Engineer: The target is dATP pyrophosphohydrolase from Pseudomonadota.

Target sequence: MVKTHKIPVSVLVVIYASDQQVLLLERADHPGYWQSVTGSCDPGENLRQTAVREVREETGLDAEKYTLTDWNLQFEFEIFEEWRHRYAPGVTRNTEHVFGLELPQPFPVTLEPREHLNFQWLPCGEAEKKVFSWTNAAALEKLPGIVKVV

Starting minibinder: MRRLTAAEVRALSDEEFDAAVEAYVGEFDEWFDRTVRPNMTPQEREYWRRRGLDGKPMAAWYERQYGGFAGEPRGRRRLRRAFEEWAAALERR

Predicted starting complex, target first:
Amino acid sequence: MVKTHKIPVSVLVVIYASDQQVLLLERADHPGYWQSVTGSCDPGENLRQTAVREVREETGLDAEKYTLTDWNLQFEFEIFEEWRHRYAPGVTRNTEHVFGLELPQPFPVTLEPREHLNFQWLPCGEAEKKVFSWTNAAALEKLPGIVKVV
Amino acid sequence: MRRLTAAEVRALSDEEFDAAVEAYVGEFDEWFDRTVRPNMTPQEREYWRRRGLDGKPMAAWYERQYGGFAGEPRGRRRLRRAFEEWAAALERR
Repeated sequence: MVKTHKIPVSVLVVIYASDQQVLLLERADHPGYWQSVTGSCDPGENLRQTAVREVREETGLDAEKYTLTDWNLQFEFEIFEEWRHRYAPGVTRNTEHVFGLELPQPFPVTLEPREHLNFQWLPCGEAEKKVFSWTNAAALEKLPGIVKVV
Repeated sequence: MRRLTAAEVRALSDEEFDAAVEAYVGEFDEWFDRTVRPNMTPQEREYWRRRGLDGKPMAAWYERQYGGFAGEPRGRRRLRRAFEEWAAALERR
């Protein structure tokens, strides 16, 4: 498929397990930057399709084997200037939609090494402090409330 | 800023390492000040401020994660080790 301009709509998938252990991945492009699974929609995808694909690409997990929930939560942020050229002219901000993926236990994952170098499972509160992005931190802040409603 | 190898990270003097890190993070922090800060919504501003990252966010982030940034010896040693380990991991892939 010939790649066109990136779509300024993306997903963030908070992957978590029992006792609110959260999976973080270390970015290959910035030392010490940890994050949840993220990625832009491909043409023709709905948000859930994007979430399933990005989870598989970044972790090797099949999200459809587990509980993948749309948190009906979104954030908007400024696209880093270095990558602005990958979007259509005039696009400067991305809208990110938050999903949660609940696993029965922390699993080791299979990384895509061009994107991530390491993974770590850690308590939600620690994960919130470890991520750089304010949207990722804001999403993680919501996790305790999400788990209680279940 | 070009990607440093693990050998280059080890070989830099303290002053050279500080300058390299400042250049590495400066691109992001200058963009943040020029583009992000003037265009923040009240929610964005509160999150950046509450996390202590509303000044020079990338510099502050590395300071927080490693206990120091340019000019602080203990923080520099930890940060240099982190950059070296990160670079070595990339070289093995």

Analyst: All structures and binding outcomes here are computed predictions, not laboratory measurements.

Engineer: The first round mutates W to Y at position 61, in the binder's helix 4. What happens?

Analyst: The modelled interaction gets stronger. Tyrosine keeps tryptophan's packing against target K130, V131 and F132, and adds hydrogen bonds to the backbone of target G32, W34 and K130. Its hydroxyl probably anchors the ring among those polar groups. This becomes the best design so far.

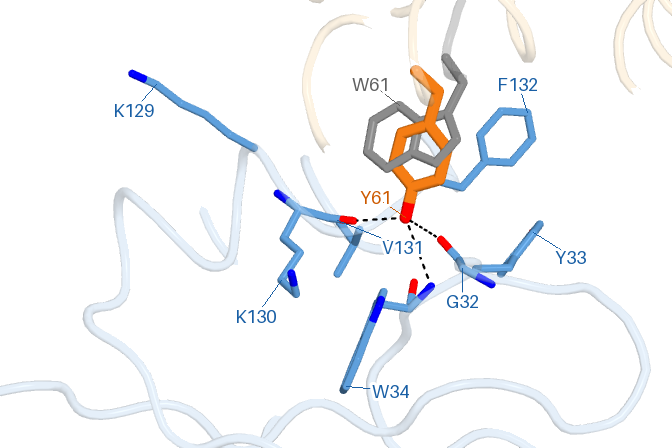
W to Y at position 61 near target G32, W34 and K130, with the old side chain gray, the new one orange and target residues blue. The close-ups each come from a single predicted structure, whose polar contacts are dashed; some don't hold up in repeat predictions, and the text doesn't count them.

Engineer: What about E to R at position 44, in helix 3, with R to K at position 64, in helix 4?

Analyst: The pair is predicted to be severely damaging, and no reliable pose emerges. Binder E44 had a salt bridge to target R93, which arginine might repel, while binder R64 only grazed target K129. Neither mutation is isolated, though.

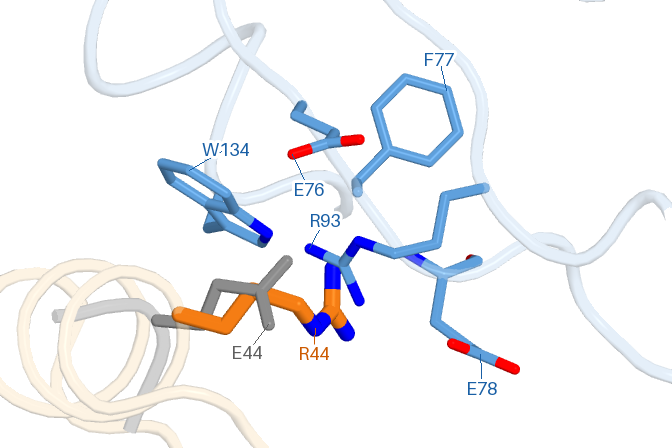
E to R at position 44, overlaid on the earlier pose, near target R93 and W134.

Engineer: And W to F at position 31, in helix 2, with Y to V at position 61?

Analyst: That underperforms badly in silico. Binder F31 still rests against target F80 and E81 but loses the hydrogen bond to E81. Binder V61 loses tyrosine's hydrogen bonds and touches only target F132. Both smaller side chains lack polar groups, so both may contribute.

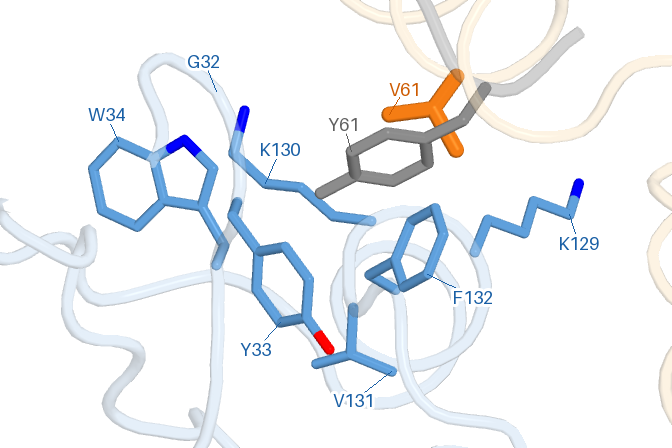
Y to V at position 61, near target G32, W34, K130 and F132.

Engineer: How does F to L at position 28, in helix 2, fare with A to V at position 89, in helix 5?

Analyst: The modelled interaction gets much weaker, and the binder's placement becomes uncertain. Binder F28 lay against target F80 and F132, whereas binder A89 only brushed target L117. Lost aromatic packing is a plausible cause, though valine could matter too.

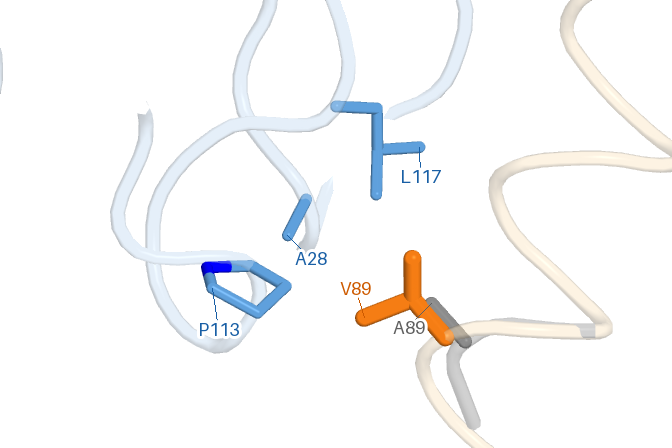
A to V at position 89, overlaid on the earlier pose, near target A28, P113 and L117.

Engineer: What comes of Y to F at position 47, in helix 3, plus W to F at position 86, in helix 5?

Analyst: Together they are predicted to be tolerated, with no clear gain, and are not kept. Binder F47 preserves the packing against target W134 and A138. Binder F86 retains target D29 and P31 and adds A28, H30 and L117.

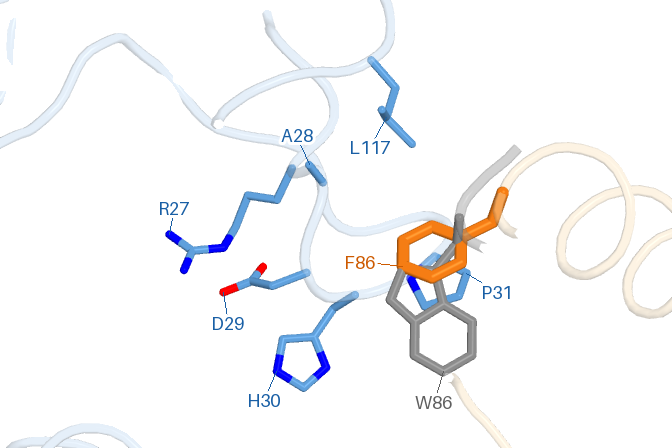
W to F at position 86, near target A28, D29, H30, P31 and L117.

Engineer: And W to F at position 86 alone?

Analyst: It underperforms the best design so far in silico. The smaller ring still meets target D29 and P31 and adds A28, so the contacts don't explain the drop. The comparison suggests that binder F47 offset a cost in the previous round.

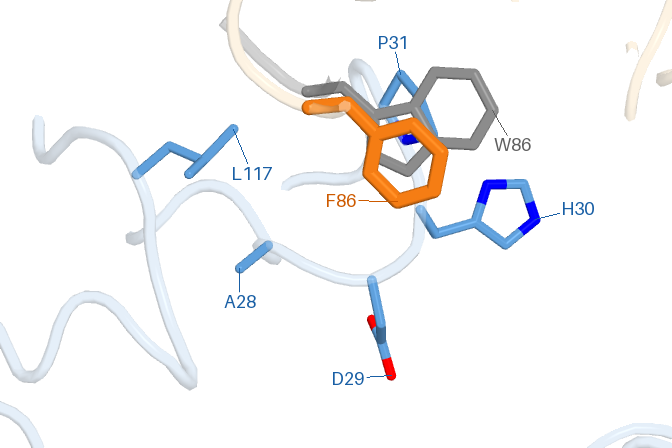
W to F at position 86, near target A28, D29 and P31.

Engineer: In helix 4, what about Y to R at position 61 with Y to W at position 62?

Analyst: These are predicted to be highly damaging, leaving no dependable pose. Binder Y61 made hydrogen bonds to the target backbone at G32, W34 and K130, and binder Y62 did so at P31. The replacements may not reproduce that geometry, but their effects can't be separated.

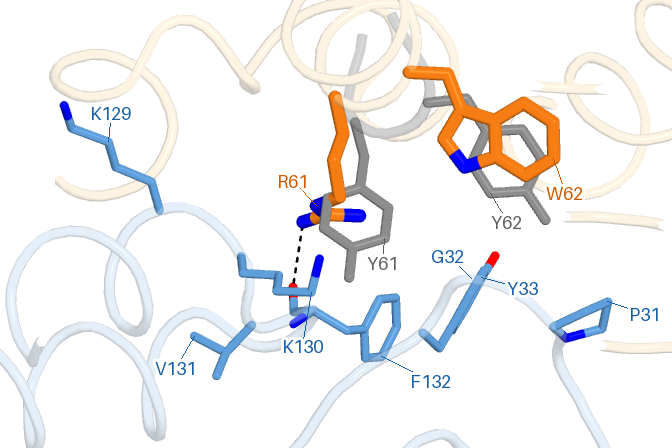
Y to R at position 61 and Y to W at position 62, near target P31, G32, K130 and F132.

Engineer: This round pairs Y to Q at position 66, in helix 4, with E to L at position 85, in helix 5. The result?

Analyst: The modelled interaction gets weaker. Binder Y66 only skimmed target G32 and W34, while binder E85 hydrogen-bonded to target N118 and sat near the like-charged target E26. Neither replacement holds a steady contact, and the pose shifts. Any relief of charge repulsion seems outweighed.

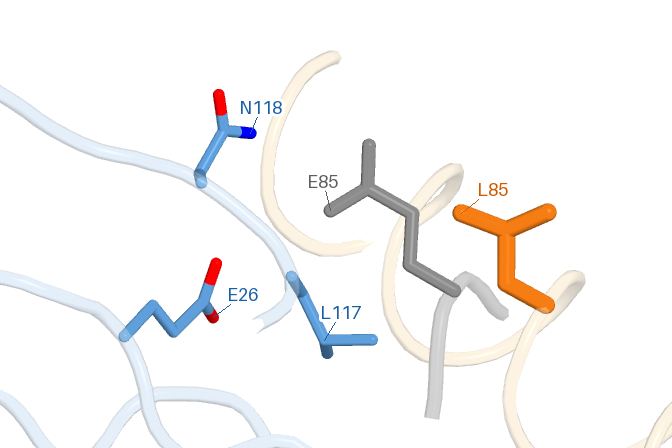
E to L at position 85, near target E26, L117 and N118.

Engineer: What about W to R at position 48, in helix 3, with Y to F at position 66?

Analyst: This outperforms the best design so far in silico, and both mutations join Y61. Binder R48 stays against target W134 but gives up F132, and binder F66 just grazes target G32. Elsewhere, binder Q43 gains packing with target F75, and binder E44 and Y47 gain hydrogen bonds to target W134 and E128, respectively, although the salt bridge to target R93 goes. Resettling along helix 3 may explain the gain, but neither mutation can take sole credit.

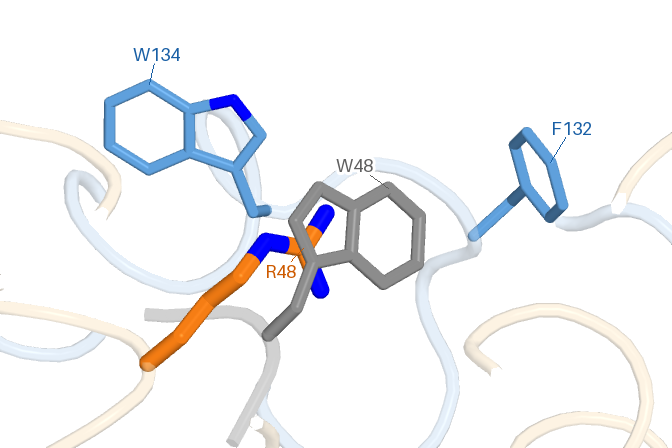
W to R at position 48, near target F132 and W134.

Engineer: From there, what does F to E at position 66 do?

Analyst: It makes the modelled interaction far weaker. Glutamate finds no lasting contact, the pose moves, and binder F28 leaves target F80 and F132. The variant with glutamine here also shifted, so an aromatic ring may help hold the binder's shape or orientation despite scarcely touching the target.

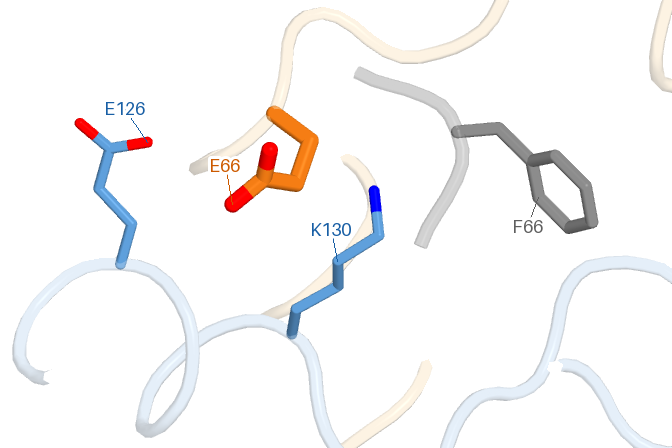
F to E at position 66, with the old binder overlaid on the new pose, near target E126 and K130.

Engineer: And E to I at position 44 with Q to W at position 65, in helix 4?

Analyst: The combination underperforms heavily in silico, with no trustworthy pose. Binder E44 hydrogen-bonded to target W134, which isoleucine's side chain cannot do. Binder Q65 bonded to the backbone of target G32, where tryptophan may fit poorly. Either could be responsible.

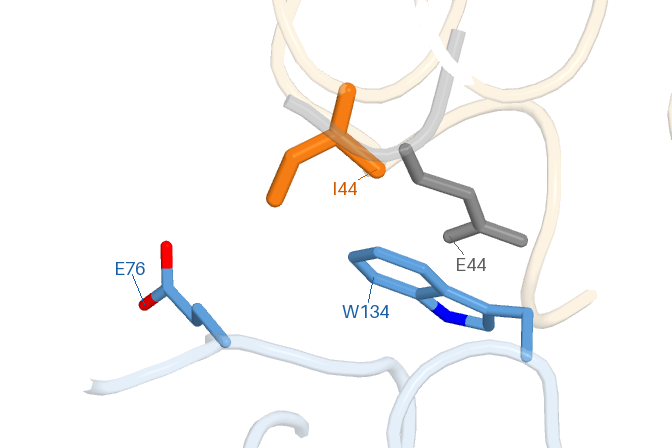
E to I at position 44, overlaid on the earlier pose, near target E76 and W134.

Engineer: How about Y to S at position 24, in helix 2, with E to Q at position 44?

Analyst: Predicted to be very damaging, this pair also leaves the pose unresolved. Serine is probably too short to replace binder Y24's hydrogen bond to target H30 and packing against P31. Glutamine could in principle still bond to target W134, but its own effect is unknown.

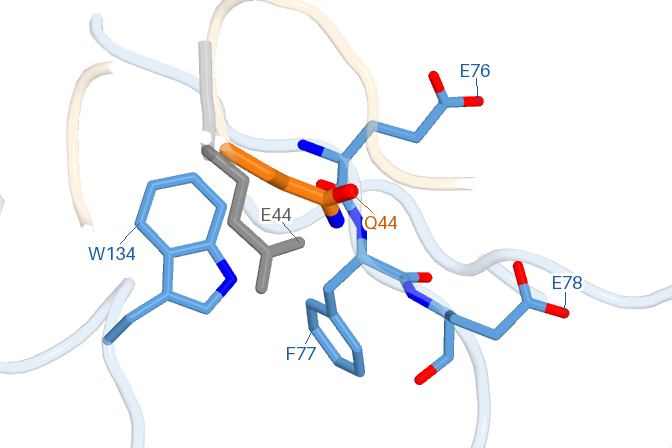
E to Q at position 44, overlaid on the earlier pose, near target E76, E78 and W134.

Engineer: What follows from Q to Y at position 65 with A to G at position 89?

Analyst: The modelled interaction weakens sharply. Binder Y65 still leans on target K130 but loses the hydrogen bond to the backbone of target G32. Binder G89 brushes target L117 as alanine did, though glycine may loosen its helix. Both could play a part.

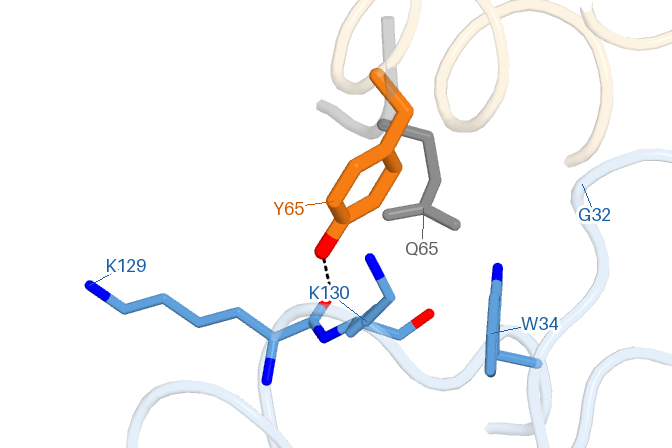
Q to Y at position 65, near target G32 and K130.

Engineer: And M to Y at position 58, in helix 4?

Analyst: It performs about the same in silico, so methionine stays. Tyrosine keeps contact with target F132 and loses Y33, while binder Y62 gains packing against target P31 and F132. The gains and losses may cancel.

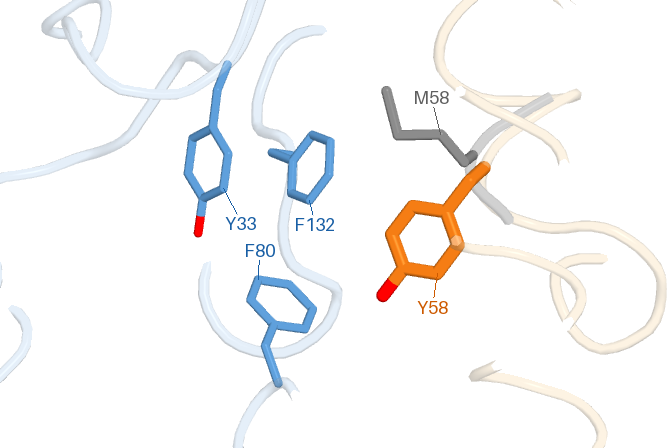
M to Y at position 58, near target Y33, F80 and F132.

Engineer: What about R to Y at position 50, in helix 3, with R to P at position 64?

Analyst: That underperforms by a wide margin in silico, and no convincing pose forms. Tyrosine lacks the charge behind binder R50's salt bridge to target E141. Proline cannot donate binder R64's hydrogen bond to the backbone of target K129, and may distort helix 4. Which matters more is unclear.

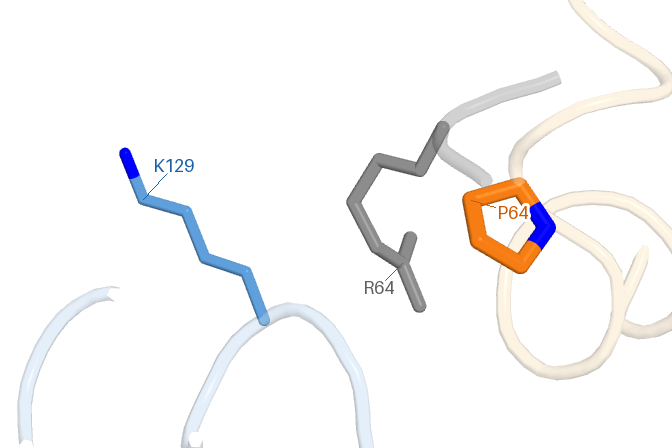
R to P at position 64, overlaid on the earlier pose, near target K129.

Engineer: And Q to E at position 65?

Analyst: The mutation is predicted to be damaging. Glutamate gains a salt bridge to target K130 and a hydrogen bond to target W34, yet loses the bond to the backbone of target G32. Tyrosine lost that bond too, suggesting that glutamine's amide, which can donate hydrogen bonds, suits this site better than added charge.

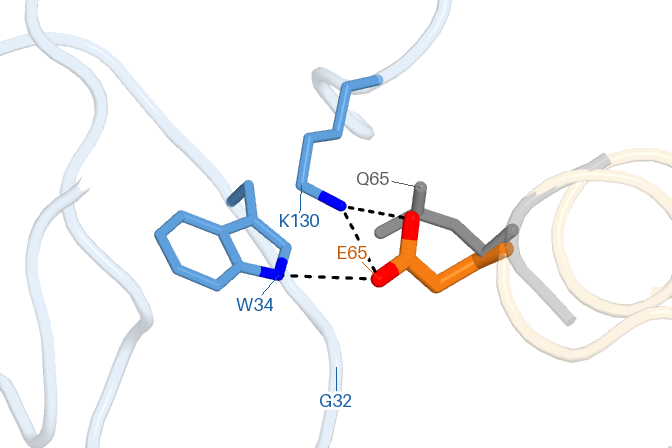
Q to E at position 65, near target G32, W34 and K130.

Engineer: Which design is best overall?

Analyst: The one from round nine, carrying W to Y at position 61, W to R at position 48 and Y to F at position 66. It far outperforms the start in silico, and its interface is predicted with confidence.

Final sequence: MRRLTAAEVRALSDEEFDAAVEAYVGEFDEWFDRTVRPNMTPQEREYRRRRGLDGKPMAAYYERQFGGFAGEPRGRRRLRRAFEEWAAALERR

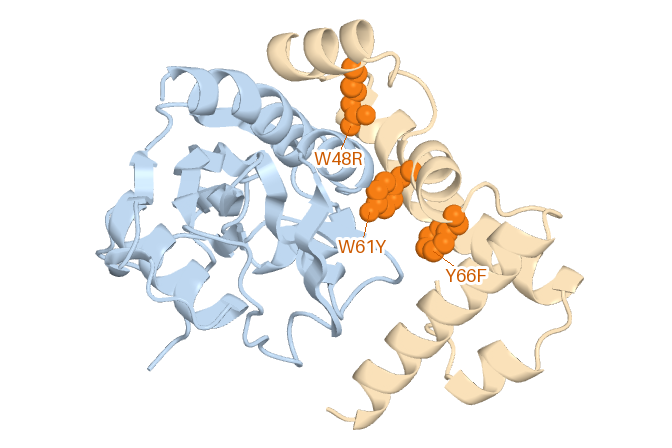
The whole final complex, with the target pale blue, the binder pale orange and side chains that differ from the start as orange spheres.

Engineer: What does this target want from a binder?

Analyst: The predictions favor aromatic packing combined with hydrogen bonds to the target's backbone. The clearest case is binder Y61, which rests against target V131 and F132 while bonding to G32, W34 and K130. Single mutations also support glutamine at binder position 65, tryptophan at 86 and an aromatic ring at 66, while 58 accepts methionine or tyrosine.

Paired mutations give less direct support for keeping binder Y24 and Y62 by target P31, and binder F28 and W31 by target F80. Along helix 3, the favored design sets binder E44, Y47 and R48 against target W134, and binder R50 and R51 opposite the acidic target E141.

The predictions disfavor glutamate at binder position 65 or 66, and every tested pair that replaces Y61 or E44. They also caution against judging by contacts alone: a new salt bridge can accompany weaker modelled binding, and a residue that hardly meets the target can matter greatly.